# Substitutions in a minibinder against a Fic family protein

The site on this Fic family protein from Gammaproteobacteria poses a problem of mixed chemistry. Its helices and loops set aromatic and aliphatic side chains among lysine, arginine and aspartate, so the 81-residue minibinder must cover nonpolar surface while accommodating nearby charges. All structures and outcomes here are computed, and none is a laboratory measurement.

Target sequence: MPYVYLSEAEITQINRSVGGVTTINAGGLTAAAQGPAAGFAGVDLRPTLADKAATLIIEISQGHPFNDANKRTATEALDQFIKKNRGGRGIIGGKHKAIYVVNQCADQHPALTINNGKLVPALTKLIPAAQPGEPA

Starting binder: MKEVILDPSDYKDRSEAFDAGMEVLDDVDDDEPVLIAYEDEDDDGNPTVDFVIFEDEDSEDYKKYVKENPELVEKAKKNFS

Modelled complex:
Amino acid sequence: MPYVYLSEAEITQINRSVGGVTTINAGGLTAAAQGPAAGFAGVDLRPTLADKAATLIIEISQGHPFNDANKRTATEALDQFIKKNRGGRGIIGGKHKAIYVVNQCADQHPALTINNGKLVPALTKLIPAAQPGEPA
Amino acid sequence: MKEVILDPSDYKDRSEAFDAGMEVLDDVDDDEPVLIAYEDEDDDGNPTVDFVIFEDEDSEDYKKYVKENPELVEKAKKNFS
């Protein structure tokens, strides 16, 4: 079953709902919306929901697409992205871990990159297990 | 009330400090309020993280803490900035 992604409009709407006002980096917004679906030659570069979520929150928390509320946007976007791919079930294991992970990403922690090996396992703990018909 | 302070000097590197923070939060039930304050980075670029965990938001411990520690509470609220 295909993944369902957040659009630029949806990410922007999330930012407005959590107190943001202005998009200041259109390229960063595009990267946040399109990065999770990145691939080439039929190969998905982000092969699990956790890999895609890592890209999403890195691009929002570090790319700073908005003038304010980038951390809150990343956290809410993570929850919404999970819900879209898990039958409405969002973040598990408590919002405290999600906030902690997003804040560490925003602080540009070197171990919390898409390929560094800490972020994806941390996000995997926050994502409900896939039911039949849901993507990996 | 439980308080855990992650001191960067206690860890080999930032990766181990990150794991320690996740472990603190593994022990927190979903319905237990947590205030998380991030202090400025030390001279080596390692942030100090202060976790304050309460049984619920109506507890006397929580109310007392918020009254007595306004700067830490404000930092914790800014975690969503």
């Amino acid at each position: 079953m295909p993944y369902v992604y957040l659009s630029e409009a949806e990410i922007t709407q999330i930012n407005r709902s959590v107190g943001g006002v202005t998009t200041i980096n259109a390229g960063g917004l595009t990267a946040a919306a399109q990065g999770p679906a990145a691939g080439f030659a039929g190969v998905d570069l982000r092969p699990t929901l956790a890999d895609k979520a890592a890209t999403l929150i890195i691009e929002i928390s570090q790319g700073h697409p908005f003038n304010d509320a980038n951390k809150r946007t990343a956290t809410e976007a993570l929850d919404q992205f999970i819900k879209k791919n898990r039958g409405g079930r969002g973040i598990i294991g408590g919002k405290h871990k999600a906030i902690y992970v997003v804040n560490q990403c925003a602080d540009q922690h070197p171990a919390l990159t898409i390929n560094n090996g800490k972020l994806v396992p941390a996000l995997t703990k926050l994502i409900p297990a896939a039911q039949p018909g849901e993507p990996a | 009330m439980k308080e855990v302070i992650l001191d960067p000097s206690d860890y080999k590197d930032r990766s181990e400090a990150f794991d320690a923070g996740m472990e603190v939060l593994d022990d927190v039930d979903d319905d237990e309020p947590v205030l998380i304050a991030y202090e400025d980075e030390d001279d080596d670029g390692n942030p100090t993280v202060d976790f304050v965990i309460f049984e619920d938001e109506d507890s006397e411990d929580y109310k007392k803490y918020v009254k007595e520690n306004p700067e830490l509470v404000e930092k914790a609220k800014k975690n969503f900035s």

The starting binder's first helix lays Phe18, Met22 and Leu25 around target Tyr100. Binder Arg14, Asp19 and Asp26 form salt bridges with target Asp107, Lys118 and Lys97, respectively. Each mutant is made from the current lead, initially this design, and compared with it.

## p.Ser15Gly + p.Phe18Arg

In silico, this mutant's affinity falls far below that of the current lead, and it is dropped. In the first helix, Ser15 only grazes the target, whereas Phe18 rests against target Tyr100, Val101, Leu112 and Ala122, among others. The mutant has no reliable pose. A charge in this nonpolar patch is probably costly, though glycine may also destabilize the helix.

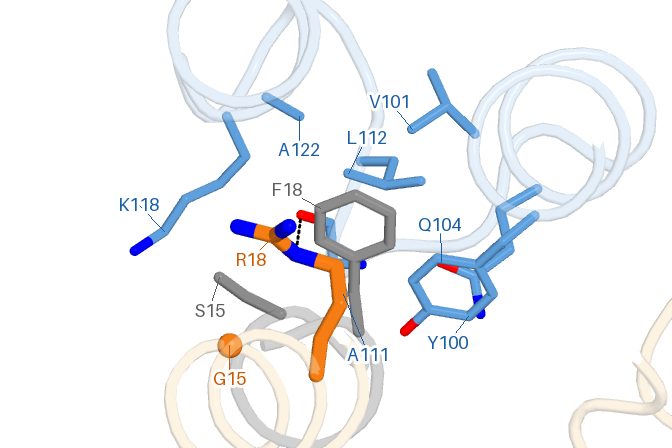
Substitutions p.Ser15Gly + p.Phe18Arg near target Tyr100, Val101 and Leu112, with old side chains gray, new ones orange and target residues blue. In every panel, a dashed line is a polar contact in that particular model; a bond that most other predictions lack is treated as absent in the text.

## p.Arg14Ala + p.Ile36Met + p.Asn79Gln + p.Ser81Ala

This mutant should bind much more avidly and becomes the current lead. Ala14 gives up arginine's links to target Asp107 and His109 and settles against Pro110 and Ala111. On the second strand, Met36 reaches target His96, Ile99 and Tyr100, where isoleucine only brushed His96. Near the C-terminus, Gln79 trades packing on target Asn103 for a backbone hydrogen bond to Lys71, and Ala81 pairs with the backbone of target Ala69 and Asn70. Better nonpolar packing may explain the gain, but no substitution is isolated.

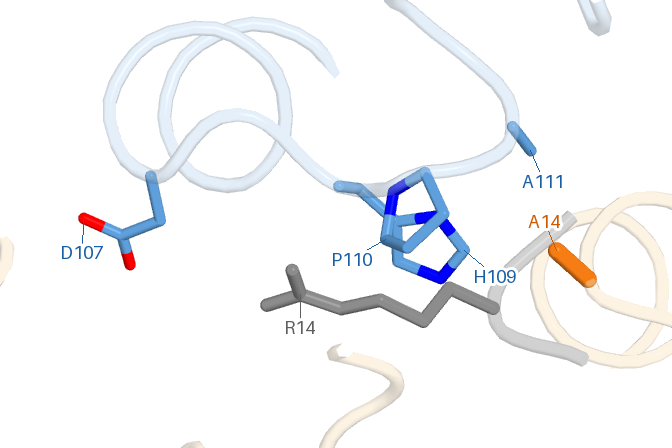
Substitution p.Arg14Ala beside target Asp107, His109, Pro110 and Ala111.

## p.Gly21Val + p.Val28His

These substitutions leave a much weaker predicted binder, which is discarded. Helical Gly21 lies just at the edge of target Tyr100, and loop residue Val28 leans on target His96. The mutant cannot be placed with confidence. Both replacements are larger, so crowding at either position is plausible.

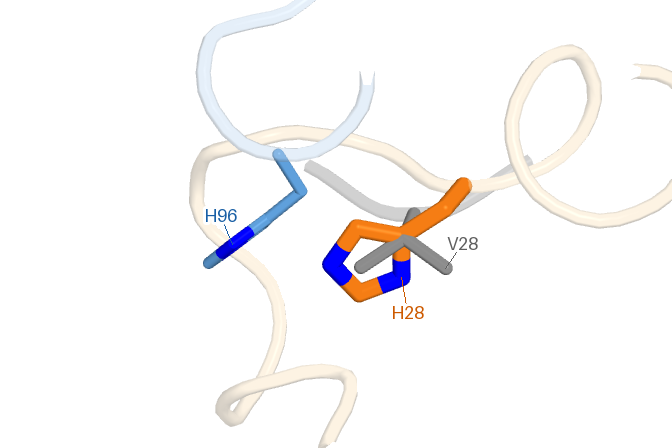
Substitution p.Val28His beside target His96.

## p.Ala17His + p.Glu32Ala

Computed affinity improves, and this mutant becomes the current lead. Ala17 hardly reaches target Tyr100, while histidine at this helical position hydrogen-bonds to target His109. Loop residue 32 keeps its bond to target His96, which uses the binder's backbone and needs no glutamate. Binder Asp30 also gains a backbone bond to His96. The new histidine pairing may help, although the two substitutions are not separated.

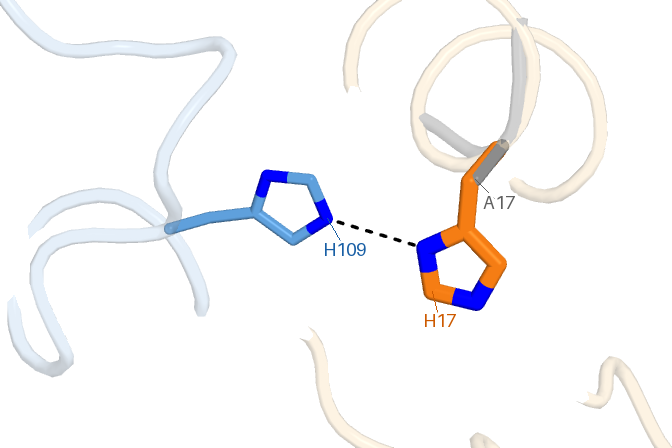
Substitution p.Ala17His beside target His109.

## p.Ala14Arg + p.Ala32Glu + p.Ala37Val + p.Phe80Asn

This mutant should bind far less avidly than the current lead and is set aside. Arg14 hydrogen-bonds to target His109 but loses alanine's contact with Ala111, and the bond from binder His17 to His109 disappears, suggesting competition. Glu32 keeps the backbone bond, and strand residue 37 has no lasting target contact in either form. Asn80 replaces packing against target Lys71, Arg72 and Ile99 with a hydrogen bond to Lys71. The loss cannot be assigned to one change.

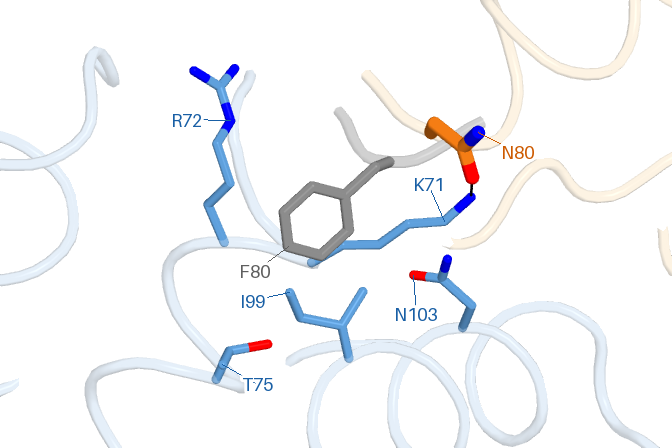
Substitution p.Phe80Asn near target Lys71, Arg72, Ile99 and Asn103.

## p.Met22Leu + p.Val34Tyr

The pair yields a much weaker binder in the model and is not kept. Leu22 retains target Lys97 and Tyr100 but misses Val101, which the unbranched methionine reaches. On the second strand, Tyr34 loses valine's contact with target His96, and binder Met36 parts from His96 and Ile99. The bulky ring may displace the strand, though leucine could share responsibility.

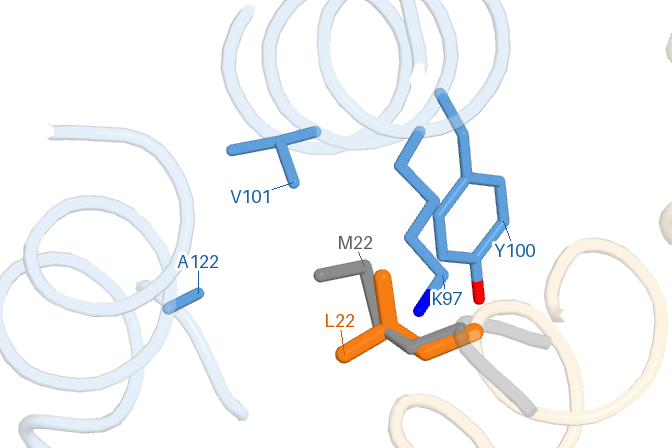
Substitution p.Met22Leu near target Lys97, Tyr100 and Val101.

## p.Ala81Glu

In silico, affinity is on par with the current lead, which stays. Terminal Ala81 only skims target residues Asp68 to Arg72 in the lead's present model. Glu81 makes backbone bonds with target Ala69 and Asn70 but brings its negative charge near Asp68, while binder Phe80 leaves Lys71. These effects may cancel.

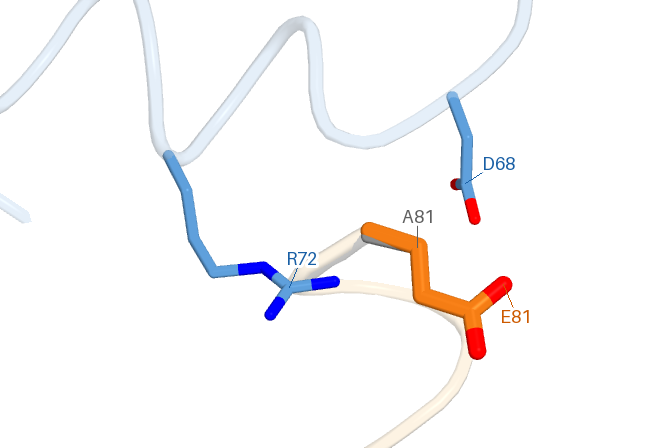
Substitution p.Ala81Glu near target Asp68 and Arg72.

## p.Leu25Ile

The binder with p.Leu25Ile should bind far less avidly and is dropped. Helical Leu25 spans target His96, Lys97 and Tyr100, but isoleucine misses His96. Along the same helix, binder Ala14 and Phe18 lose target Ala111, and Met22 loses Lys97. Since the two side chains are isomers, shape is the likely cause: branching next to the backbone may shift how the helix sits.

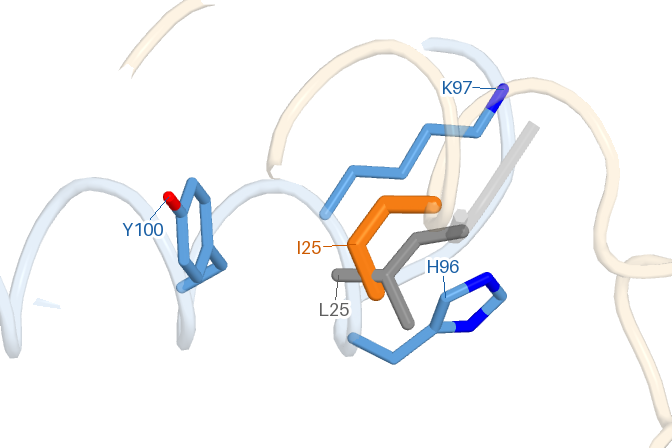
Substitution p.Leu25Ile beside target His96, Lys97 and Tyr100.

## p.Leu25Ser

Serine here leaves a weaker predicted binder, so Leu25 stays. Ser25 touches only target Lys97, giving up both His96 and Tyr100. The penalty is nevertheless smaller than with isoleucine, suggesting that a gap is easier to tolerate here than an ill-fitting branch.

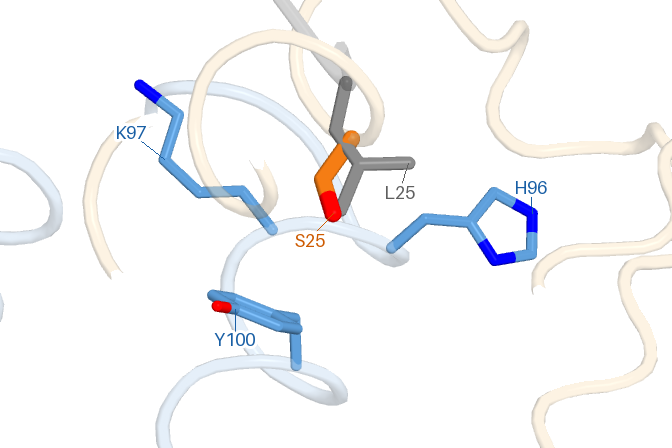
Substitution p.Leu25Ser beside target His96, Lys97 and Tyr100.

## p.Ala81Ser

Modelled affinity rises with the return to serine, and this mutant becomes the current lead. Both residues make only marginal contact with target Asp68 to Arg72, so their own contacts do not explain the gain. Neighboring binder Phe80 acquires a backbone hydrogen bond to Arg72, hinting at a better-placed terminus.

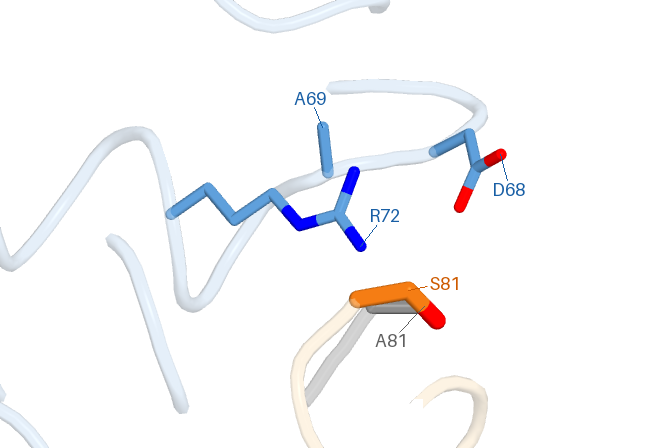
Substitution p.Ala81Ser near target Asp68, Ala69 and Arg72.

## p.Val49Pro

This mutant should bind much less avidly than the current lead and is discarded. Val49, on the third strand, just brushes target Gln104, and proline makes no stable contact. Binder Tyr38 loses its hydrogen bond to target Asn103, and Phe80 leaves Lys71. Proline lacks the amide hydrogen used in strand pairing, so it may distort the sheet that supports the interface.

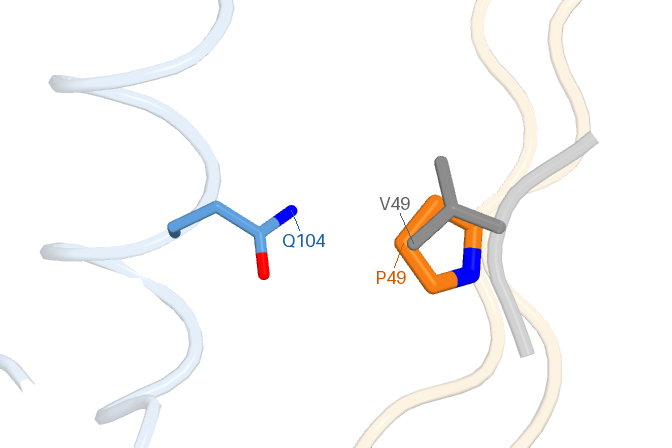
Substitution p.Val49Pro near target Gln104.

## p.Phe80Asn + p.Ser81Ala

These substitutions leave a predicted binder about as good as the current lead, which is retained. Asn80 exchanges the ring's packing and a backbone bond to target Arg72 for a hydrogen bond to Asn103. Ala81 gains a backbone pairing with target Lys71. Polar bonds seem able to replace the ring here, so p.Phe80Asn is unlikely to explain the earlier large loss by itself.

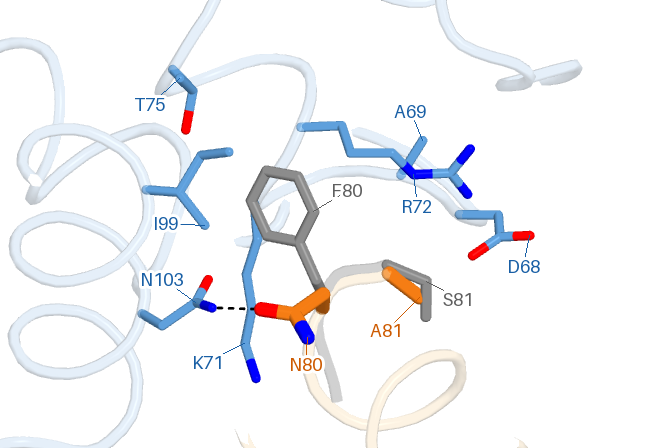
Substitutions p.Phe80Asn + p.Ser81Ala near target Lys71, Arg72, Ile99 and Asn103.

## p.Pro47Arg + p.Ser81Ala

Computed affinity declines, and the current lead is unchanged. Third-strand Pro47 sits against target His109, whereas arginine merely approaches Asp107 without forming a salt bridge. Ala81 again pairs with the backbone of target Lys71, but binder Phe80 loses its bond to Arg72. Because alanine at 81 has already fared worse than serine, arginine need not be the cause.

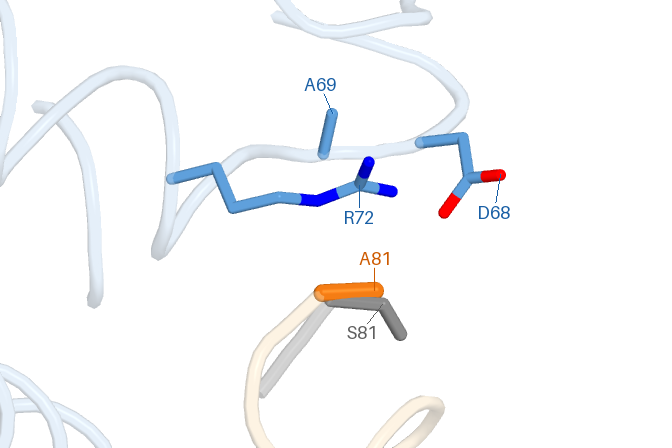
Substitution p.Ser81Ala near target Asp68, Ala69 and Arg72.

## p.Pro33Ala + p.Ser81Asn

This mutant should bind more avidly and becomes the current lead. Residue 33, on the second strand, has no persistent target contact before or after. Where Ser81 only skims the surface, Asn81 pairs with the backbone of target Lys71 and hydrogen-bonds to Arg72. Its neutral amide plausibly suits a spot flanked by opposite charges, although an indirect contribution from Ala33 remains possible.

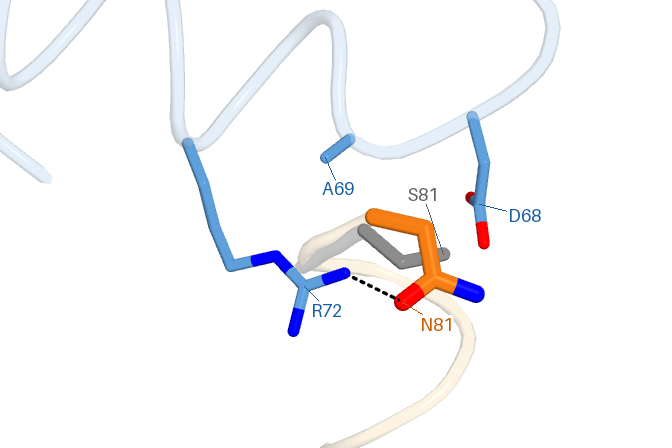
Substitution p.Ser81Asn near target Asp68, Ala69 and Arg72.

## p.Asp29Asn + p.Asp30Asn

The pair leaves a far weaker predicted binder and is not carried forward. Both loop aspartates bond to target His96 through their backbones, and both asparagines lose that bond, although Asn30 keeps its contacts with target Lys95. Removing negative charge beside this lysine-bearing stretch probably weakens attraction and may reshape the loop.

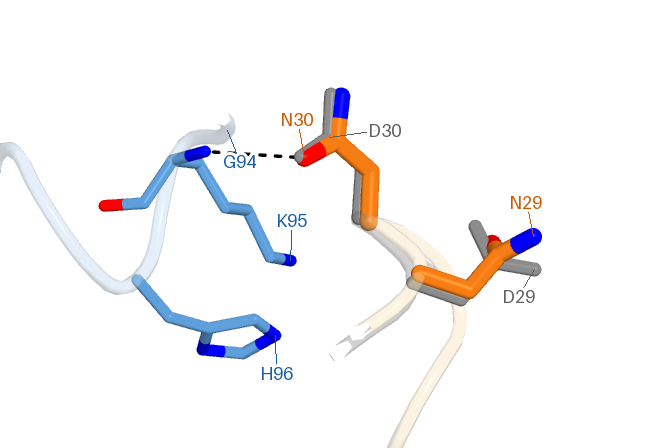
Substitutions p.Asp29Asn + p.Asp30Asn beside target Gly94, Lys95 and His96.

## p.Leu25Glu + p.Asp26Asn + p.Asp30Glu + p.Tyr38Leu

In silico, affinity drops far below that of the current lead, and the mutant is dropped. Glu25 keeps target Tyr100 and gains a backbone bond to Lys97 but, like isoleucine and serine, misses His96. Asn26 forfeits the salt bridge to target Lys97. Glu30 loses aspartate's bonds to target Lys95 and His96 despite its equal charge. On the second strand, Leu38 still packs against target Asn103 and Gln104 and adds Asp107, but loses tyrosine's hydrogen bond to Asn103. Any of these losses could contribute.

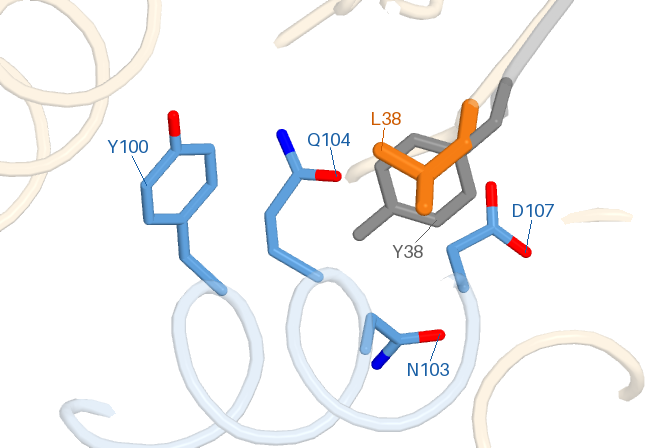
Substitution p.Tyr38Leu near target Tyr100, Asn103, Gln104 and Asp107.

## The best design and what the target favors

The best design differs from the start by p.Arg14Ala + p.Ala17His + p.Glu32Ala + p.Pro33Ala + p.Ile36Met + p.Asn79Gln + p.Ser81Asn. It is predicted to bind far more strongly, with a confidently modelled interface.

Final binder: MKEVILDPSDYKDASEHFDAGMEVLDDVDDDAAVLMAYEDEDDDGNPTVDFVIFEDEDSEDYKKYVKENPELVEKAKKQFN

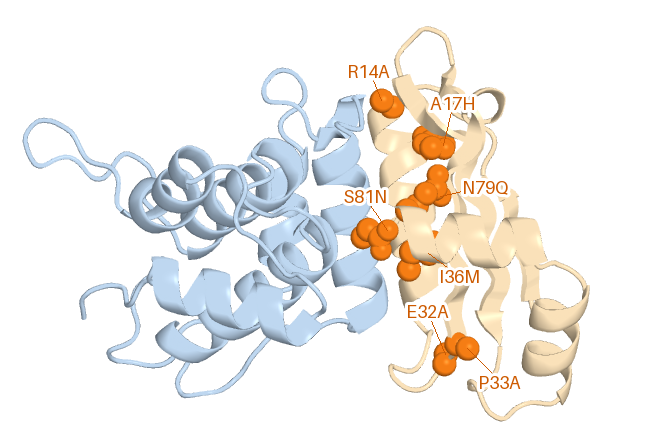
The final complex, with the target pale blue, the binder pale orange and side chains that differ from the start as orange spheres.

The predictions favor closely fitted nonpolar side chains around target His96 and Tyr100, supplied by binder Phe18, Met22, Leu25, Val28, Val34 and Met36. The evidence is clearest for Leu25, since the others change only in combination. Beside this core, they favor aspartates at binder positions 26, 29 and 30, facing target Lys95 to Lys97, and Tyr38 bonded to target Asn103. Small Ala14 against target Pro110 and Ala111, and His17 bonded to target His109, also accompany predicted gains.

The binder's C-terminus is more tolerant: position 80 appears to accept a ring or an amide, and position 81 fares best with neutral serine or asparagine. The predictions argue against isoleucine or serine at 25 and proline at 49. With less certainty, they disfavor arginine at 14 or 18, added bulk at 21, 28 or 34, and neutralizing the acidic loop.